# Editing a minibinder against a Spirochaeta single-stranded DNA-binding protein

The target is a single-stranded DNA-binding protein from Spirochaeta, possibly one domain of it. The site pairs a helix with neighbouring strands and combines hydrophobic side chains with basic and polar ones.

Target sequence: MADINSVVLVGRVVRDAELRYSPSGTPVCKFSLAVNRDKREGDSWSEEVNFFDIVLFGRLGEAVARYLVKGKQVAVQGELRQDRWEREGQTVSRVEIVANNLRLLGGGGTGGGQDRPAPSGGGASTPPASGEPDFEDDIPF

Starting binder, a helical protein of 82 residues: SLRLFMEKMKEIIKEEFPSPSEARRKFEENRESMREMLRRKFKEEGEGVSEEDLSILNNDNEGNTIISVVLHDLEEEAARAQ

The target's helix presents R59, L60, E62, A63, V64, R66 and Y67, and its strands present K72 and N100 through L104. Each design edits the working design, the best binder so far, and is compared with it. All structures and binding effects here come from computation, and none from experiment.

Design 1. I56A + I66Q is predicted to bind far worse than the starting binder. I56 rests against target R59 and I66 against target A63, but the variant cannot be placed reliably. Shortening one isoleucine and making the other polar probably removes hydrophobic support along the target's helix.

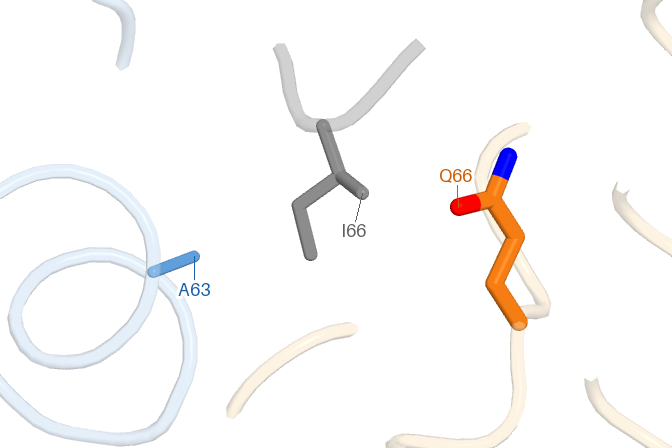
I66Q overlaid on the earlier design's pose near target A63, with the old side chain gray, the new one orange and target residues blue. Each close-up shows one of several predicted models, with close polar atoms joined by dashes; the description keeps to bonds found in a majority of the models.

Design 2. With R31E + E52D, the binder is predicted to bind better. R31 puts a positive charge beside target R103, whereas E31 forms a salt bridge with it, taking over from binder E28. D52 keeps the main-chain hydrogen bond to target R59. Turning repulsion into attraction is the likelier cause, although the edits are not separated. Both enter the working design.

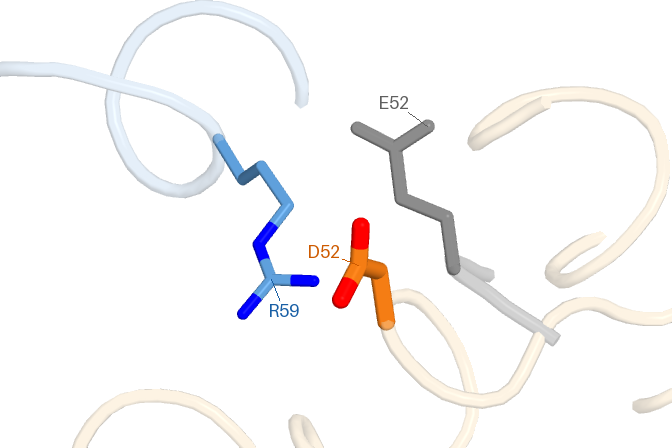
E52D beside target R59.

Design 3. S21A + N58D is predicted to bind far worse, and its position on the target becomes uncertain. Neither original residue touches the target consistently, so the contacts do not explain the loss.

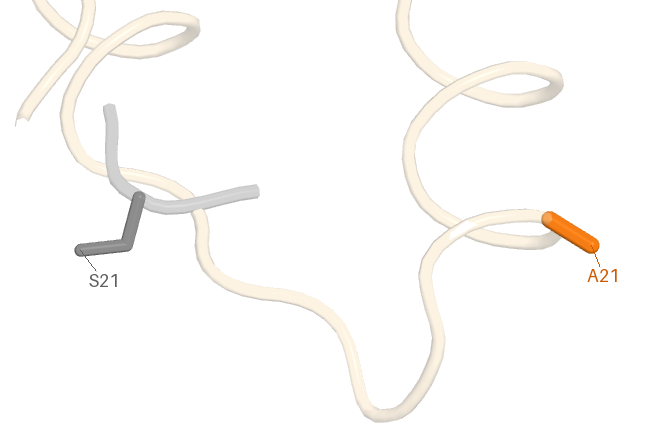
S21A overlaid on the earlier design's pose, with no target residue near enough to draw.

Design 4. The pair V69F + D73I is predicted to bind worse. F69 extends the valine's contact with target Y67 to V64, L102 and L104. I73 still touches that tyrosine but gives up the aspartate's hydrogen bond to it and its salt bridge with target R66. The polar losses may outweigh the added packing, or the ring may fit poorly.

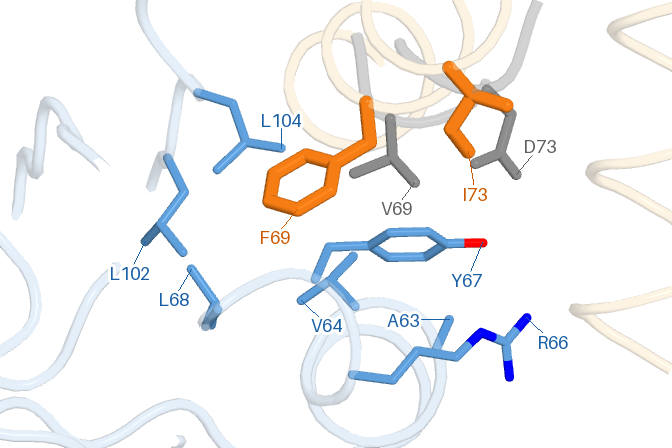
V69F + D73I among target A63, V64, R66, Y67, L102 and L104.

Design 5. E31D + D52R yields a binder predicted to bind far worse. The shorter D31 loses the salt bridge with target R103. R52 keeps the main-chain bond to target R59 but brings a positive charge beside it, and binder S55 loses its hydrogen bond there. Charge pairing appears to suffer at both arginines.

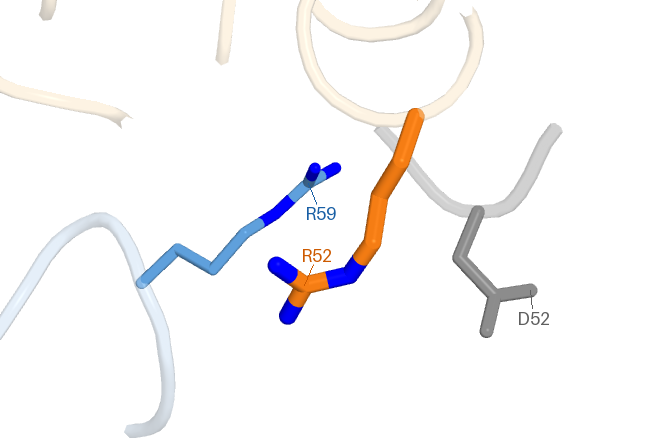
D52R beside target R59.

Design 6. D52Y + N61S is predicted to bind far worse. Beforehand, D52 bonds to target R59 through its main chain and N61 lies against target N100 and N101. No dependable binding arrangement emerges afterward. Serine may be too short for the strand, but this design cannot distinguish that from an effect of the tyrosine.

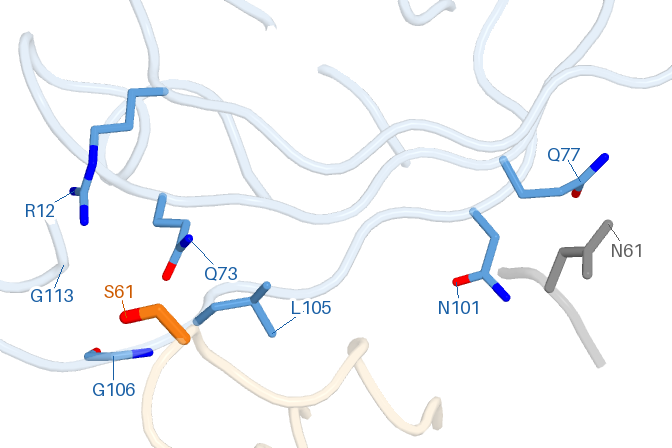
N61S overlaid on the earlier design's pose, with target residues including Q77, N101 and L105.

Design 7. Carrying S68D + V69L, the binder is predicted to bind far better. S68 only grazes target L102 and R103, while D68 lies along R103 and hydrogen-bonds to the backbone of L104. Where V69 meets just target Y67, L69 also reaches A63, V64 and L104. Binder N61 and T65 gain hydrogen bonds to target N100 and R103, respectively. Together the edits seem to anchor the binder's fifth helix to the strand while filling the adjacent hydrophobic patch. Both join the working design.

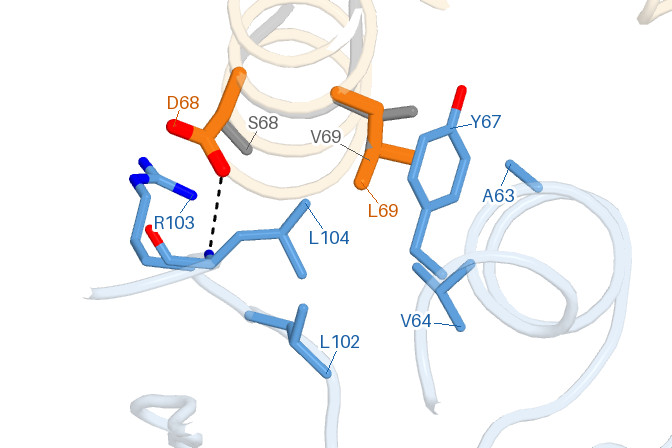
S68D + V69L with target A63, V64, Y67, L102, R103 and L104.

Design 8. S55D + E62Y is predicted to bind worse. D55 loses the serine's hydrogen bond to target R59, and Y62 trades a salt bridge with that arginine for packing against it and target L60. Binder D53 gains a salt bridge to R59, but D52 and I56 lose contact with it. The replacements apparently do not make up for the original network.

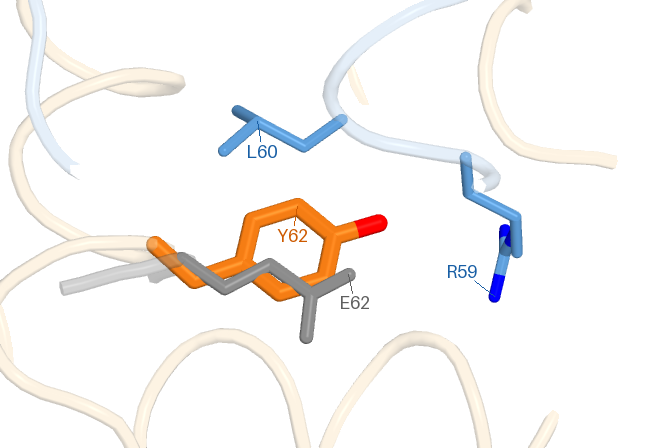
E62Y beside target R59 and L60.

Design 9. After L69W + H72M, the binder is predicted to bind far worse. L69 and H72 both cover target Y67 and L104, and without them the complex cannot be modelled with confidence. Tryptophan may overfill the patch, though the loss of histidine could also matter.

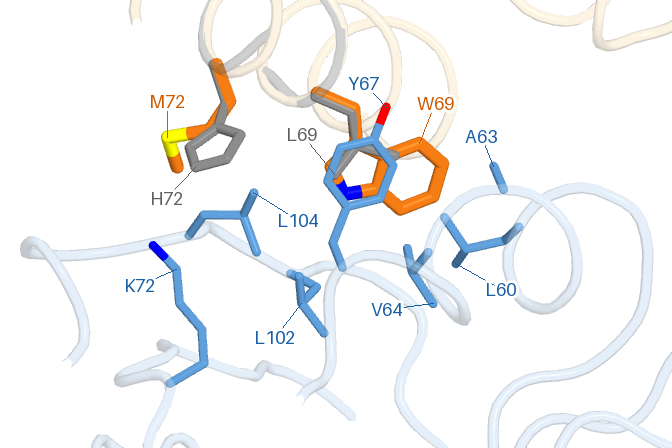
L69W + H72M overlaid on the earlier design's pose, with target residues including A63, V64, Y67, K72 and L104.

Design 10. S33A + D52Y is predicted to bind about as well as the working design and is not retained. Position 33 makes no lasting target contact with either residue. Y52 keeps the main-chain bond to target R59 and adds packing against it. This tolerance casts suspicion on N61S in design 6, although the working design has since changed.

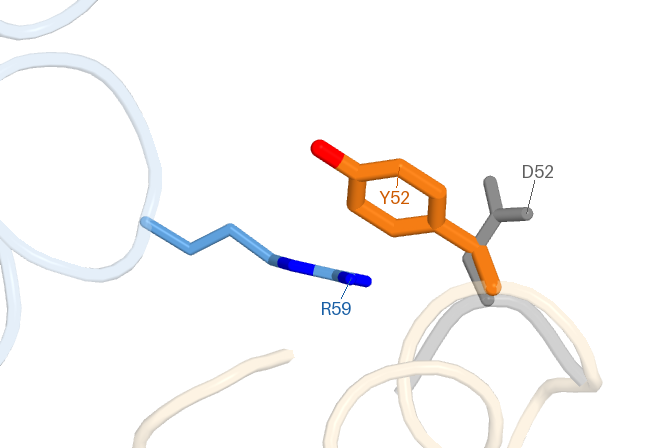
D52Y beside target R59.

Design 11. R3N + L69M is predicted to bind worse. N3 removes a positive charge near target R66 but also most of the contact with it. M69 preserves the leucine's contacts except that with target A63, and binder T65 loses its hydrogen bond to target R103. Reduced packing may cost more than the charge relief returns.

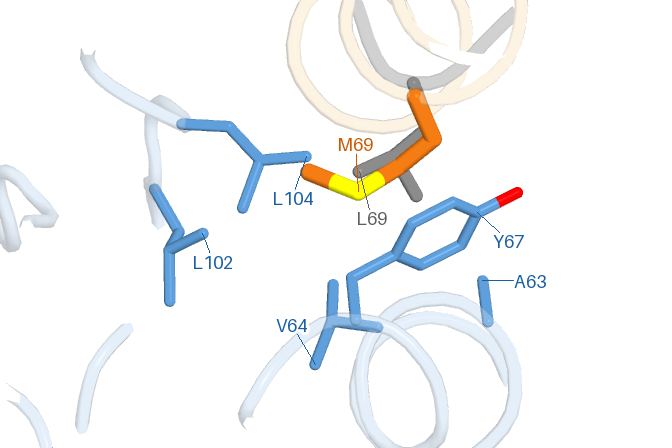
L69M among target A63, V64, Y67, L102 and L104.

Design 12. The combination S55L + D68E is predicted to bind worse. Leucine cannot supply the serine's hydrogen bond to target R59, and binder E62 loses its salt bridge there as D53 gains one. E68 keeps the aspartate's contacts with target R103 and L104, but binder T65 no longer bonds to R103 and I66 leaves target A63. Either edit could be unsettling its neighbours.

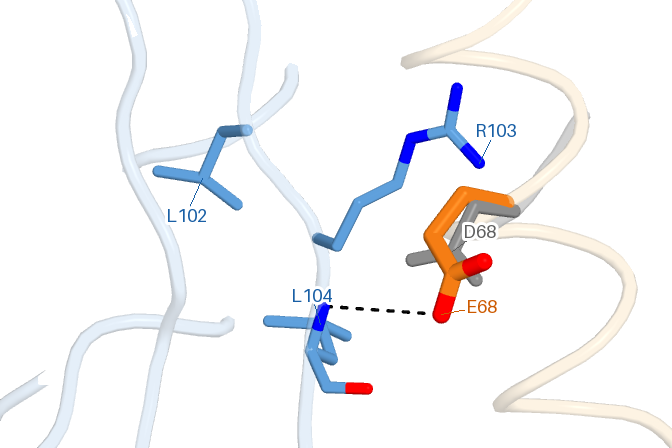
D68E with target L102, R103 and L104.

Design 13. R3Q + S55W gives a variant predicted to bind worse. Q3 loses touch with target R66, and W55 with target R59. The bonds from binder D52 and E62 to R59 also disappear. Each replacement of S55 so far accompanies a disturbed network around that arginine, which suggests a role for the small hydroxyl, though a second edit is always present.

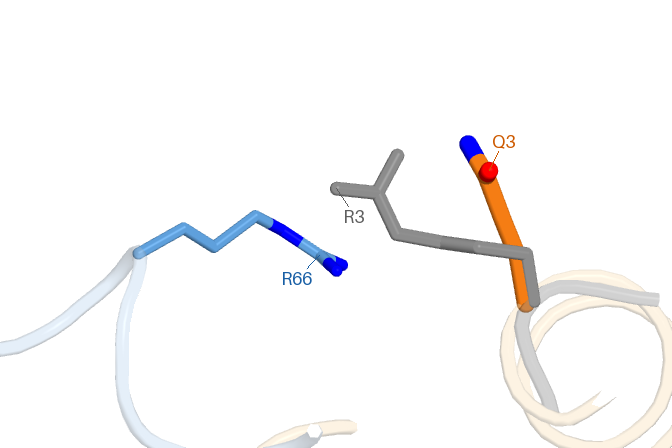
R3Q beside target R66.

Design 14. With E31M + L69V, the binder is predicted to bind far worse and finds no well-defined placement. Methionine cannot form the salt bridge with target R103, and valine earlier covered less of the hydrophobic patch than leucine does. Weakening both contacts at once plausibly explains the large drop.

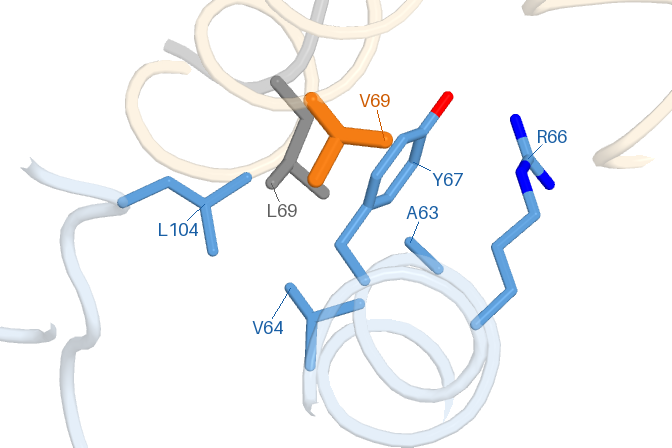
L69V overlaid on the earlier design's pose, with target A63, V64, R66, Y67 and L104.

Design 15. I66S + D68E is predicted to bind far worse. S66 gives up the isoleucine's contact with target A63 and only brushes L60, while E68 again keeps the aspartate's contacts. Binder R3 leaves target R66, and N61 loses its hydrogen bond to target N100. The drop exceeds that of design 12, which shares D68E, and echoes design 1, hinting that position 66 needs hydrophobic bulk.

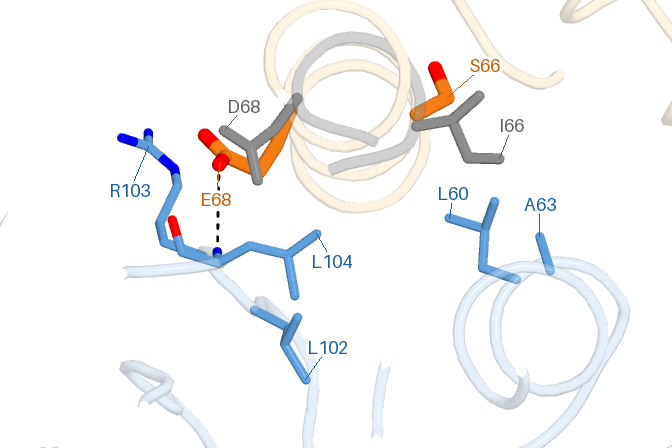
I66S + D68E with target L60, A63, L102, R103 and L104.

Design 16. The variant E31L + D68M is predicted to bind worse. L31 drops the salt bridge with target R103. M68 lies against R103 and L104 but lacks the hydrogen bond to the latter's backbone, and binder N61 loses contact with target N101. Removing both acids near the arginine probably costs more than the nonpolar contact recovers.

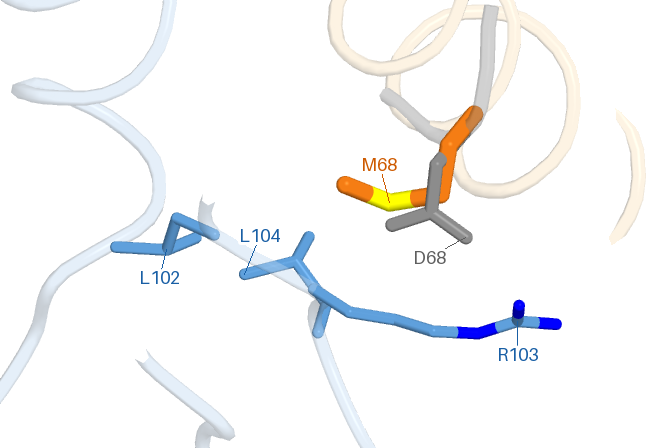
D68M with target L102, R103 and L104.

Design 17. L4Y + T65V is predicted to bind better. Position 4 has no persistent target contact before or after. T65 hydrogen-bonds to target N101, R103 and the backbone of L102; the similarly shaped V65 gives these bonds up, stays against target L60 and L102, and nestles against N101. Binder N61 exchanges its bond to N101 for one to the backbone of target N100, and I66 leaves target A63. A methyl group may suit the flanking leucines better than a hydroxyl, though an indirect effect of Y4 is possible. The working design takes both edits.

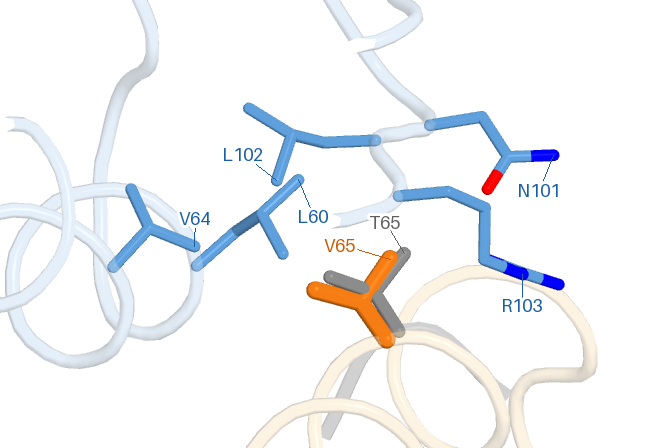
T65V among target L60, V64, N101, L102 and R103.

Design 18. With K41Y + N64Y, the binder is predicted to bind worse. Position 41 stays out of regular contact. N64 only skims target R103, whereas Y64 lies against it and hydrogen-bonds to it. However, binder E31 loses its salt bridge with R103, and N61 loosens its hold on target N100 and N101. The tyrosine may displace more useful interactions than it adds.

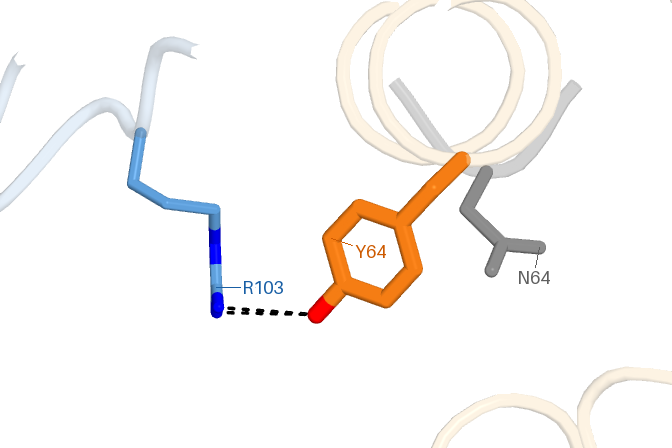
N64Y beside target R103, with the old binder overlaid on the new pose.

The best binder overall is design 17, which carries L4Y + R31E + E52D + T65V + S68D + V69L. It is predicted to bind far better than the starting binder, with a confidently modelled interface.

Final sequence: SLRYFMEKMKEIIKEEFPSPSEARRKFEENEESMREMLRRKFKEEGEGVSEDDLSILNNDNEGNVIIDLVLHDLEEEAARAQ

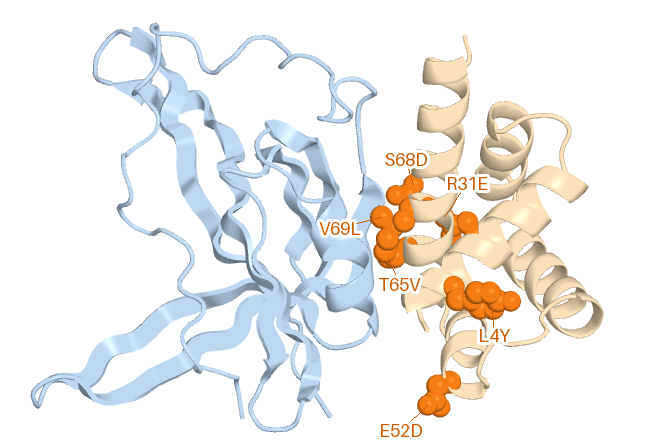
The final complex, with the target pale blue, the binder pale orange and side chains that differ from the start as orange spheres.

Because every edit is tested alongside another, single-position preferences remain inferences. The predictions favor a binder whose fifth helix covers the hydrophobic patch between the target's helix and strand. Leucine at binder position 69 meets target A63, V64, Y67 and L104, and valine at 65 meets L60 and L102. Binder H72 and D73 complete the cover of Y67, with D73 also hydrogen-bonding to it. Position 66 appears to need a hydrophobic residue, even though its direct contact comes and goes.

Around this patch, the predictions favor polar partners of the right length. Binder E31 reaches target R103, D68 bonds to the backbone of target L104, and N61 engages target N100 and N101. Target R59 is held by binder S55, I56, E62 and the main chain of position 52, where aspartate and tyrosine both appear acceptable.

The predictions disfavor positive charge at binder positions 31 and 52, shortening or neutralizing E31, replacing S55 or D68, polar residues at 66, and smaller or aromatic residues at 69. Additional contacts do not reliably help when they displace established ones, and even residues without direct target contact can matter.